# Antibody design against a RelE/ParE family toxin

The target is a bacterial type II toxin-antitoxin system toxin of the RelE/ParE family.

Target sequence: MKPVHFVGSSREDLRELPESVQETSGFQLFKVQQGKEPDDWKPMPTVGAGVQEIRVREASGAYRVFYVAKFQEAVYVLHVFEKRSQKTA

Starting Fv, numbered sequentially along each chain (H: heavy, L: light; target residues take no prefix): VH: EVQLVESGGGLVQPGGSLRLSCAASGFTISNRNMHWVRQAPGKGLEWVAYIDVSSGTTDYADSVKGRFTISADTSKNTAYLQMNSLRAEDTAVYYCARLVPVLGVDLFLFKMYWGQGTLVTVSS VL: DIQMTQSPSSLSASVGDRVTITCRASQDIYDALAWYQQKPGKAPKLLIYSADNLESGVPSRFSGSGSGTDFTLTISSLQPEDFATYYCQQVLKNPYTFGQGTKVEIK

Here is the predicted structure of the unmutated complex.
């Protein structure tokens, strides 16, 4: 099982999100640590080689966790944010 | 609040079957890891089984493999343990538990929350 | 499977004593260790998660330390309500195994 390393402000960004988002994101990252896939993900080649996106939906909104799991030593969490609709404000 | 309530325990003869239920409230089991842990009288804690409810992936302790089946019904927010071919050594209090990841320095911060248990007695 | 070995199996101590219980993992589990207290006829109660994080509502006389393979639960000043059995559990990977327990008795 690989450890998780948070890059830049990603840990603090995740900690500021609703508790349910932190819980769901943590469970999905736990699957990645075991070499499994998250329930709802896609590759993000435009962000970088091997970058993938976990998609988290909660009552509070839609969230994204960008990560890289190709390295043997760790899973790297790169960016965490709420996806906002450009149509809704 | 978050609660896990076990039910379905009782007295059963060797070779018999029982189904335990774990009703969850205060959270949705659909993307969670649900566990059963047991404790024989005067003995320590033994992990029995888990289910990753979202994928349906399961695993079992060697002592129960082939005899017990863990499952979940997300529409009822309930996990189950089907116990077949029961033996005297399966006599225990059975606890339902959930594993909760908690954000920290890394994602090894996990809590396990427990129900109050249900007693299964396997005796002639 | 990751085996968890607790020491001692039992101990007797007086109110006010400092009590130390150890738990050893058969392989590196980083900080993926929990400590539980169990009183007779009750479900286990979470005390410490991730080796050194105190669960909400647990008295500050309880503390955890360690990482890797060696872990310690400390009760800084034993109280009458602390007689119980204590368990460690690794939560790194299935099967999430427990130590055999440590029974703490008040003299």
């Amino acid at each position: 099982m690989k450890p998780v390393h948070f890059v830049g402000s990603s840990r603090e960004d995740l900690r500021e999100l609703p508790e349910s988002v932190q819980e769901t994101s943590g469970f999905q990252l736990f699957k990645v640590q075991q070499g499994k896939e998250p329930d709802d993900w896609k590759p993000m080649p435009t962000v970088g080689a091997g970058v993938q996106e976990i998609r988290v939906r909660e009552a509070s909104g839609a969230y994204r966790v960008f990560y890289v799991a190709k390295f043997q030593e760790a899973v790297y969490v790169l960016h965490v944010f709420e996806k906002r609709s450009q149509k809704t404000a | 609040e978050v609660q896990l309530v076990e039910s379905g325990g009782g007295l059963v003869q060797p070779g018999g079957s029982l189904r335990l239920s774990c009703a969850a409230s205060g959270f949705t089991i659909s993307n969670r890891n649900m566990h059963w842990v047991r404790q024989a009288p005067g003995k320590g804690l033994e992990w029995v089984a888990y289910i990753d409810v979202s994928s349906g992936t399961t695993d079992y302790a060697d002592s129960v493999k082939g005899r017990f089946t863990i499952s979940a019904d997300t529409s009822k927010n309930t996990a189950y343990l089907q116990m077949n071919s029961l033996r005297a050594e399966d006599t225990a209090v059975y606890y339902c538990a959930r594993l909760v990841p908690v954000l920290g320095v890394d994602l090894f911060l996990f809590k396990m929350y427990w129900g109050q248990g249900t007693l299964v007695t396997v005796s002639s | 499977d990751i085996q968890m070995t607790q020491s001692p199996s039992s101990l007797s101590a007086s109110v006010g004593d400092r009590v130390t219980i150890t738990c050893r993992a058969s392989q590196d589990i980083y900080d993926a260790l929990a400590w539980y207290q169990q009183k007779p006829g009750k479900a286990p109660k979470l005390l410490i998660y991730s080796a050194d994080n105190l669960e909400s509502g647990v008295p500050s006389r309880f503390s955890g330390s360690g990482s890797g393979t060696d872990f310690t639960l400390t009760i800084s000043s034993l109280q009458p309500e602390d007689f119980a059995t204590y368990y460690c559990q690794q939560v790194l990977k299935n099967p999430y195994t427990f130590g055999q327990g440590t029974k703490v008795e008040i003299k």

All structures and binding effects here come from computer prediction, not laboratory testing.

## The heavy-chain loops

Round 1 makes the replacement H:Phe110→Tyr, which is predicted to be tolerated, with little change. The starting design has no reliable placement on the target. The CDR-H3 tyrosine now rests against Glu23 and hydrogen-bonds to its backbone, but this brings no clear gain, so the start remains the baseline.

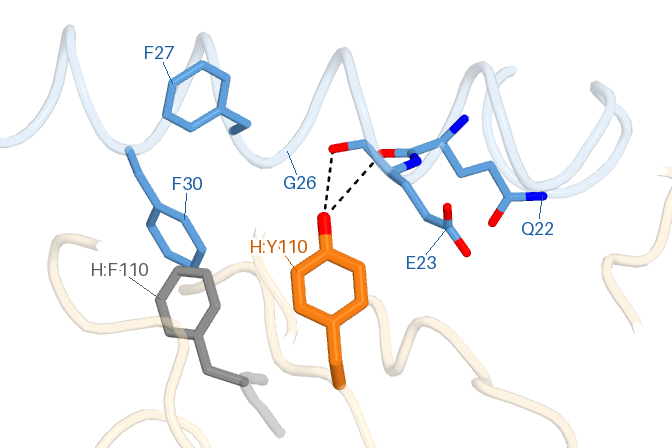
H:Phe110→Tyr near Glu23 and Phe27, with the old side chain gray, the new one orange and target residues blue. Dashes in these pictures mark polar contacts in a single prediction; the text goes by what most predictions agree on, which may be fewer bonds.

Round 2 tries H:Asp52→Ile + H:Phe108→Lys, and the calculation disfavors it. The pair removes a charge from CDR-H2 and adds one to CDR-H3. Neither complex is placed reliably, so contacts cannot explain the drop.

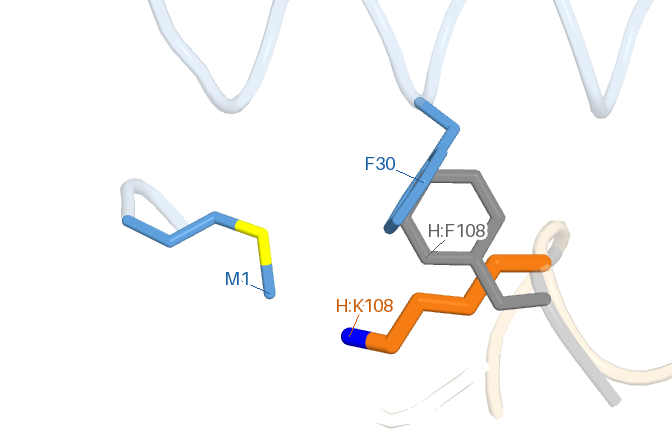
H:Phe108→Lys with Met1 and Phe30, the old binder overlaid on the new pose.

Round 3 combines H:Arg32→Thr + H:Leu107→Arg + H:Phe110→Tyr. Predicted affinity rises, and this becomes the baseline. In the pose that emerges, H:Thr32 of CDR-H1 lies against Phe27, while H:Arg107 grazes Pro3, Val4 and Phe6. H:Tyr110 meets Phe30 and Gln33, hydrogen-bonding to Gln33 and the Gly26 backbone. The tyrosine alone did little, so one or both of its companions are probably needed.

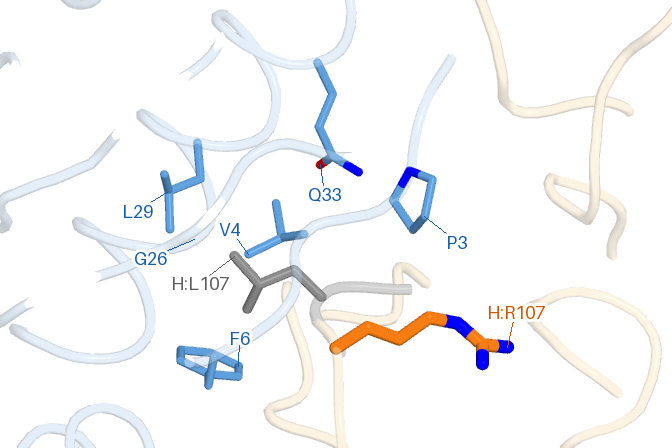
H:Leu107→Arg near Pro3, Val4 and Phe6.

## The CDR-H3 tip and its neighbors

In round 4, H:Leu103→Ser is predicted to be severely damaging. The leucine nestles against Phe6 on a strand and Arg11, Leu14 and Arg15 on a helix. Arginine stems are hydrocarbon, so this patch can be greasier than its charges suggest. Serine is probably too small and polar to fill it, and the pose becomes uncertain.

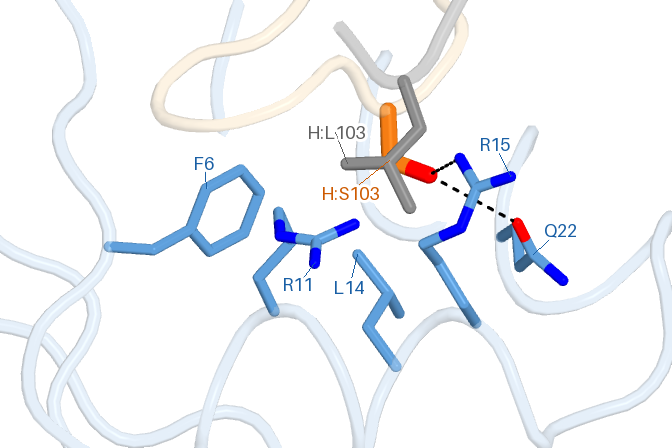
H:Leu103→Ser among Phe6, Arg11, Leu14 and Arg15.

Round 5 pairs H:Leu103→Gln + L:Tyr96→Met, which is expected to hurt. Again no dependable pose remains. Glutamine would bring a polar amide to the leucine's patch, a plausible cost. The CDR-L3 tyrosine only brushes Phe30 and Gln34, though its share of the loss cannot be separated.

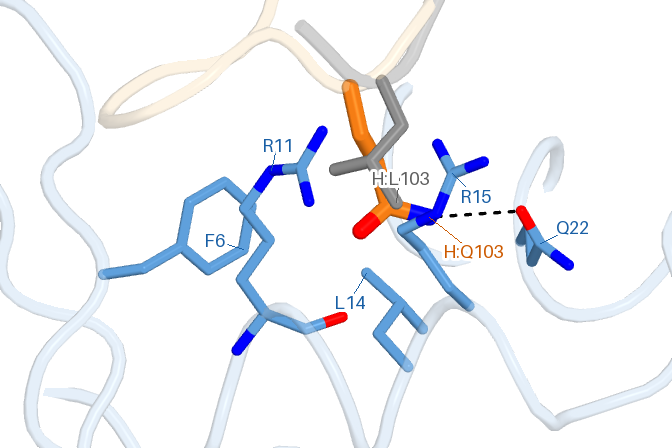
H:Leu103→Gln beside Phe6, Leu14 and Arg15.

With H:Val100→His in round 6, predicted affinity falls. Valine just reaches Glu23, whereas histidine presses against it. The closer contact does not explain the decline, although a bulkier, polar ring may suit this part of the loop poorly.

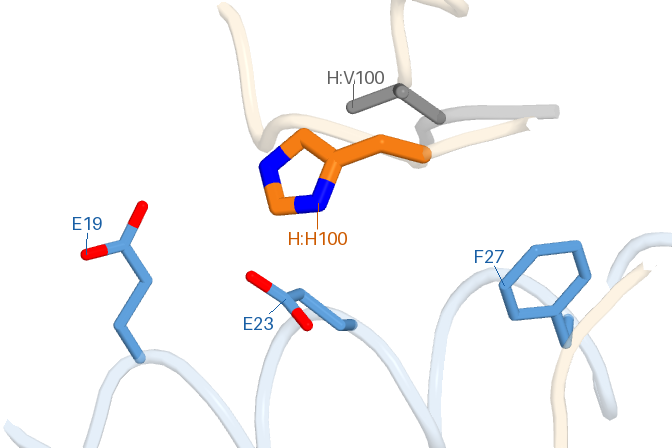
H:Val100→His near Glu19, Glu23 and Phe27.

Round 7 brings H:Asp106→Leu + H:Tyr110→Trp + L:Lys93→Tyr, a set strongly disfavored by the calculation. H:Asp106 skims Val4, His5 and Phe6, and L:Lys93 skims Gln34. H:Tyr110 is more engaged, and tryptophan lacks its hydroxyl while needing more room. That is a possible cause, but with the pose unresolved no single replacement can be blamed.

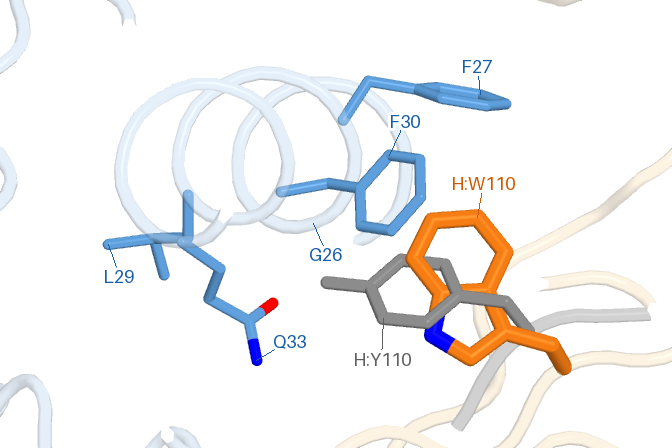
H:Tyr110→Trp near Gly26, Phe30 and Gln33.

Round 8 tests H:Leu103→Tyr, and predicted affinity falls sharply. The leucine's packing around Phe6 and Leu14 gives way to an uncertain placement. Since both serine and tyrosine fare badly, the site appears to need a nonpolar side chain of limited size.

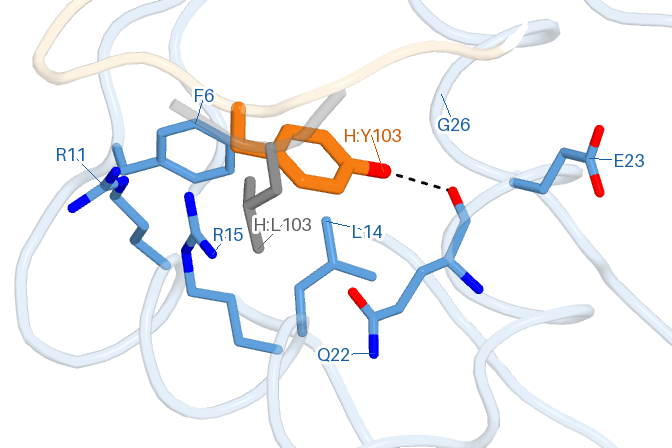
H:Leu103→Tyr with Phe6, Leu14, Arg15 and Gln22.

## The Phe27–Phe30 helix and CDR-H2

In round 9, H:Asp106→Gln + H:Tyr110→Met is predicted to be damaging. Glutamine keeps only a glancing contact with Val4. Methionine still lies on Phe30 but gives up the hydrogen bonds to Gly26 and Gln33, and H:Leu99 loses its packing on Phe27 and Phe30. A looser hold on this helix may account for the result.

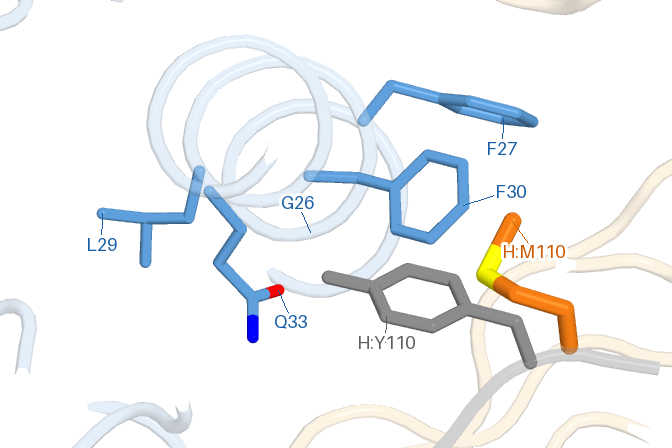
H:Tyr110→Met near Gly26, Phe27, Phe30 and Gln33.

Round 10 applies H:Asp52→Leu + H:Tyr110→Ala, which is expected to hurt badly. H:Asp52 forms a salt bridge with Lys31, despite sitting near the like-charged Asp39. Leucine cannot pair with lysine, and alanine offers neither the tyrosine's ring nor its hydroxyl. Either loss could be why the binder no longer docks convincingly.

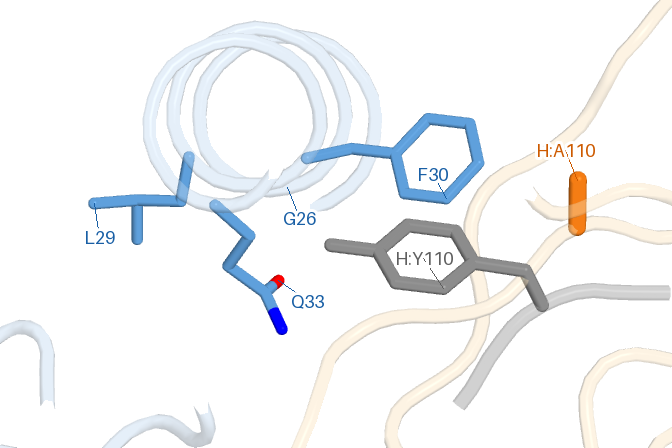
H:Tyr110→Ala beside Gly26, Phe30 and Gln33.

Round 11 introduces H:Asn31→Ser + H:Asp52→Ser + H:Ser54→Val, and predicted affinity drops steeply. In the baseline, H:Asn31 rests on Thr24, H:Asp52 pairs with Lys31, and H:Ser54 hydrogen-bonds to Asp39 in a target loop. The replacements shorten the first, neutralize the second and strip the hydroxyl from the third. No trustworthy pose survives, suggesting that this polar group matters collectively.

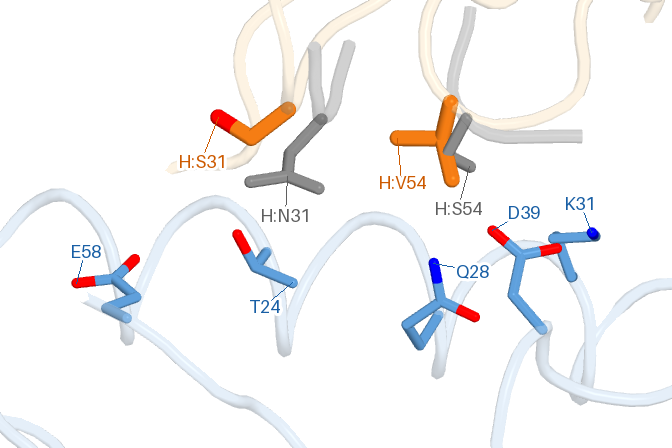
H:Asn31→Ser + H:Ser54→Val near Thr24, Lys31 and Asp39.

## CDR-H3 and the light-chain loops

Round 12 makes H:Leu103→Ile, which is predicted to be tolerated, leaving the baseline as it is. Isoleucine retains the packing on Phe6, Arg11, Leu14 and Arg15 and also reaches Gln22, for no clear benefit. It matches leucine in size and greasiness, supporting the idea that those properties matter here.

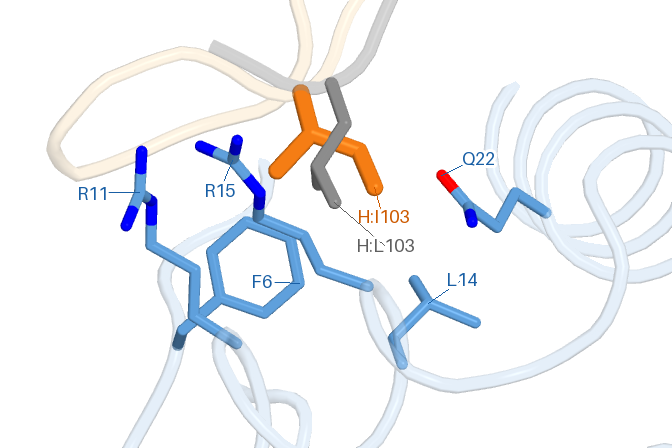
H:Leu103→Ile among Phe6, Arg11, Leu14, Arg15 and Gln22.

Round 13 joins H:Pro101→Phe + L:Ala32→Phe. The pair is predicted to be highly advantageous and becomes the baseline. Proline lies on Glu23, Gly26 and Phe27, while its replacement covers Gly26, Phe27 and Phe30. In CDR-L1, where alanine has no consistent contact, L:Phe32 meets Met1 and Phe30.

Nearby, H:Val100 settles onto Glu23, H:Leu99 leaves Phe27 and Phe30, and H:Phe108 leaves Leu14. The gain plausibly comes from aromatic rings of both chains enclosing Phe30, with Gly26 leaving room for a close approach. Neither replacement is tested alone, so the credit stays with the pair.

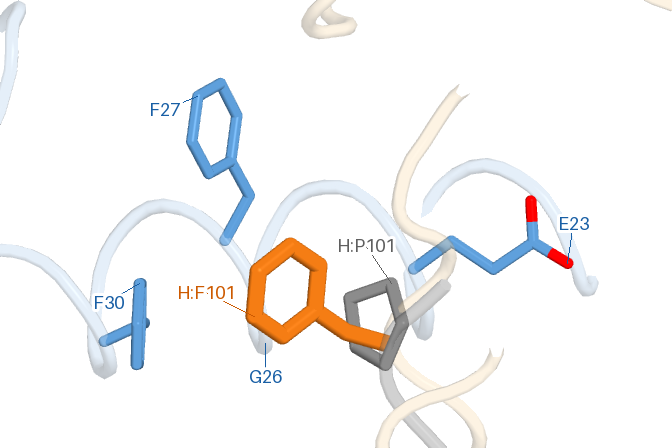
H:Pro101→Phe near Glu23, Gly26, Phe27 and Phe30.

In round 14, L:Tyr96→Leu is favored by the calculation and is carried into the baseline. Tyrosine has only a faint contact with Phe30, and leucine has no persistent target contact. The contacts do not explain the gain, though a smaller side chain might let the neighboring loops settle better.

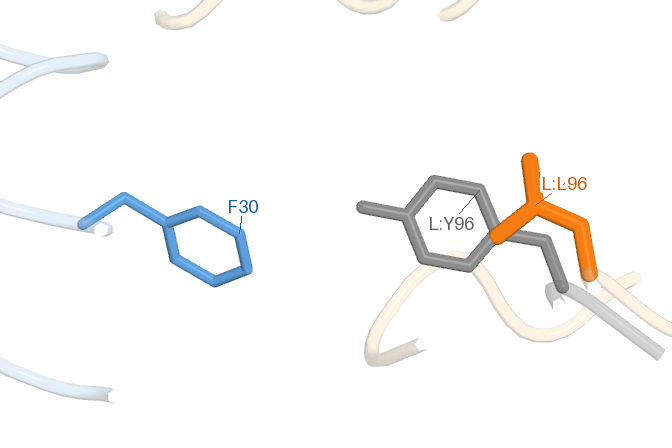
L:Tyr96→Leu with Phe30.

Round 15 tries H:Asp52→Phe + H:Leu103→Glu + H:Val105→Leu, which is predicted to be very damaging. In the baseline, H:Asp52 touches Phe27 and pairs with Lys31, while the backbones of H:Leu103 and H:Val105 hydrogen-bond to Arg15 and Arg11, respectively. The new design has no credible pose. Glutamate might seem suited to those arginines, but it would also put a charge against Phe6 and Leu14. That and the missing salt bridge are likely contributors.

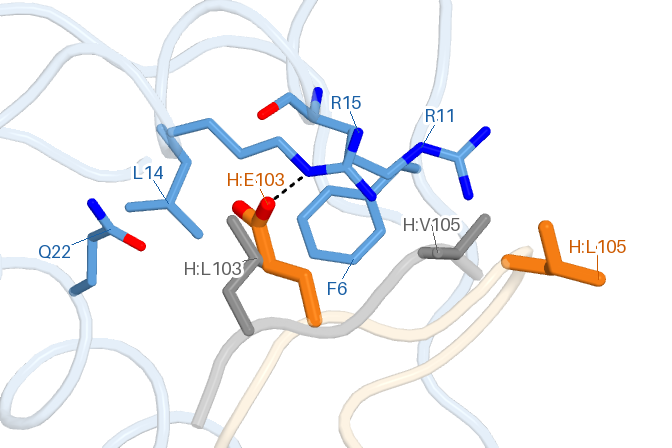
H:Leu103→Glu + H:Val105→Leu near Phe6, Arg11, Leu14 and Arg15.

## What the target wants

The best design is the one from round 14, carrying H:Arg32→Thr + H:Pro101→Phe + H:Leu107→Arg + H:Phe110→Tyr + L:Ala32→Phe + L:Tyr96→Leu. Its interface is modelled with confidence, and it is predicted to bind far better than the start.

Final sequences: VH: EVQLVESGGGLVQPGGSLRLSCAASGFTISNTNMHWVRQAPGKGLEWVAYIDVSSGTTDYADSVKGRFTISADTSKNTAYLQMNSLRAEDTAVYYCARLVFVLGVDRFLYKMYWGQGTLVTVSS VL: DIQMTQSPSSLSASVGDRVTITCRASQDIYDFLAWYQQKPGKAPKLLIYSADNLESGVPSRFSGSGSGTDFTLTISSLQPEDFATYYCQQVLKNPLTFGQGTKVEIK

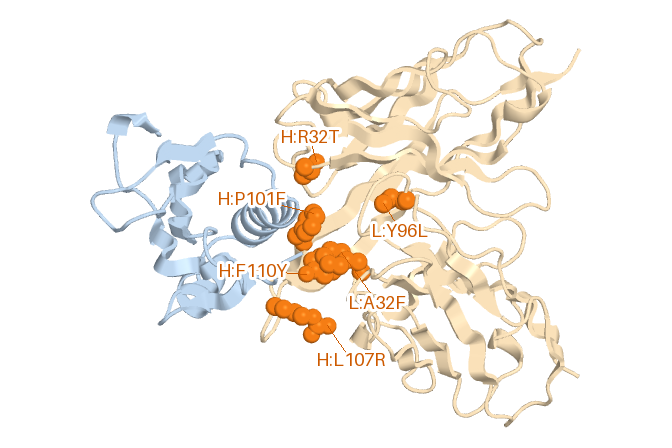
The whole final complex, with the target pale blue, the binder pale orange and side chains that differ from the start as orange spheres.

The predictions favor aromatic cover over the helix bearing Gly26, Phe27 and Phe30. H:Phe101 lies across that face, H:Phe108 meets Phe6, Gly26 and Leu29, and L:Phe32 links Phe30 to Met1, which L:Tyr30 and L:Leu92 also touch.

At H:103 they favor leucine or isoleucine against Phe6, Arg11, Leu14 and Arg15, with the backbone of H:103–105 hydrogen-bonding to the arginines. Serine and tyrosine are strongly disfavored there, and combinations containing glutamine or glutamate also lose ground.

The modelled polar contacts pair H:Asp52 with Lys31, H:Ser54 with Asp39, H:Arg98 with Glu23, and H:Asn31 with the Arg57 backbone. Every design that replaces H:Asp52 fares worse, though always alongside other changes. The same holds for H:Tyr110, even though it is not among the final design's main contacts.

Finally, the calculations favor valine over histidine at H:100 and leucine over tyrosine at L:96, so enlarging a side chain just to touch more of the target is best avoided.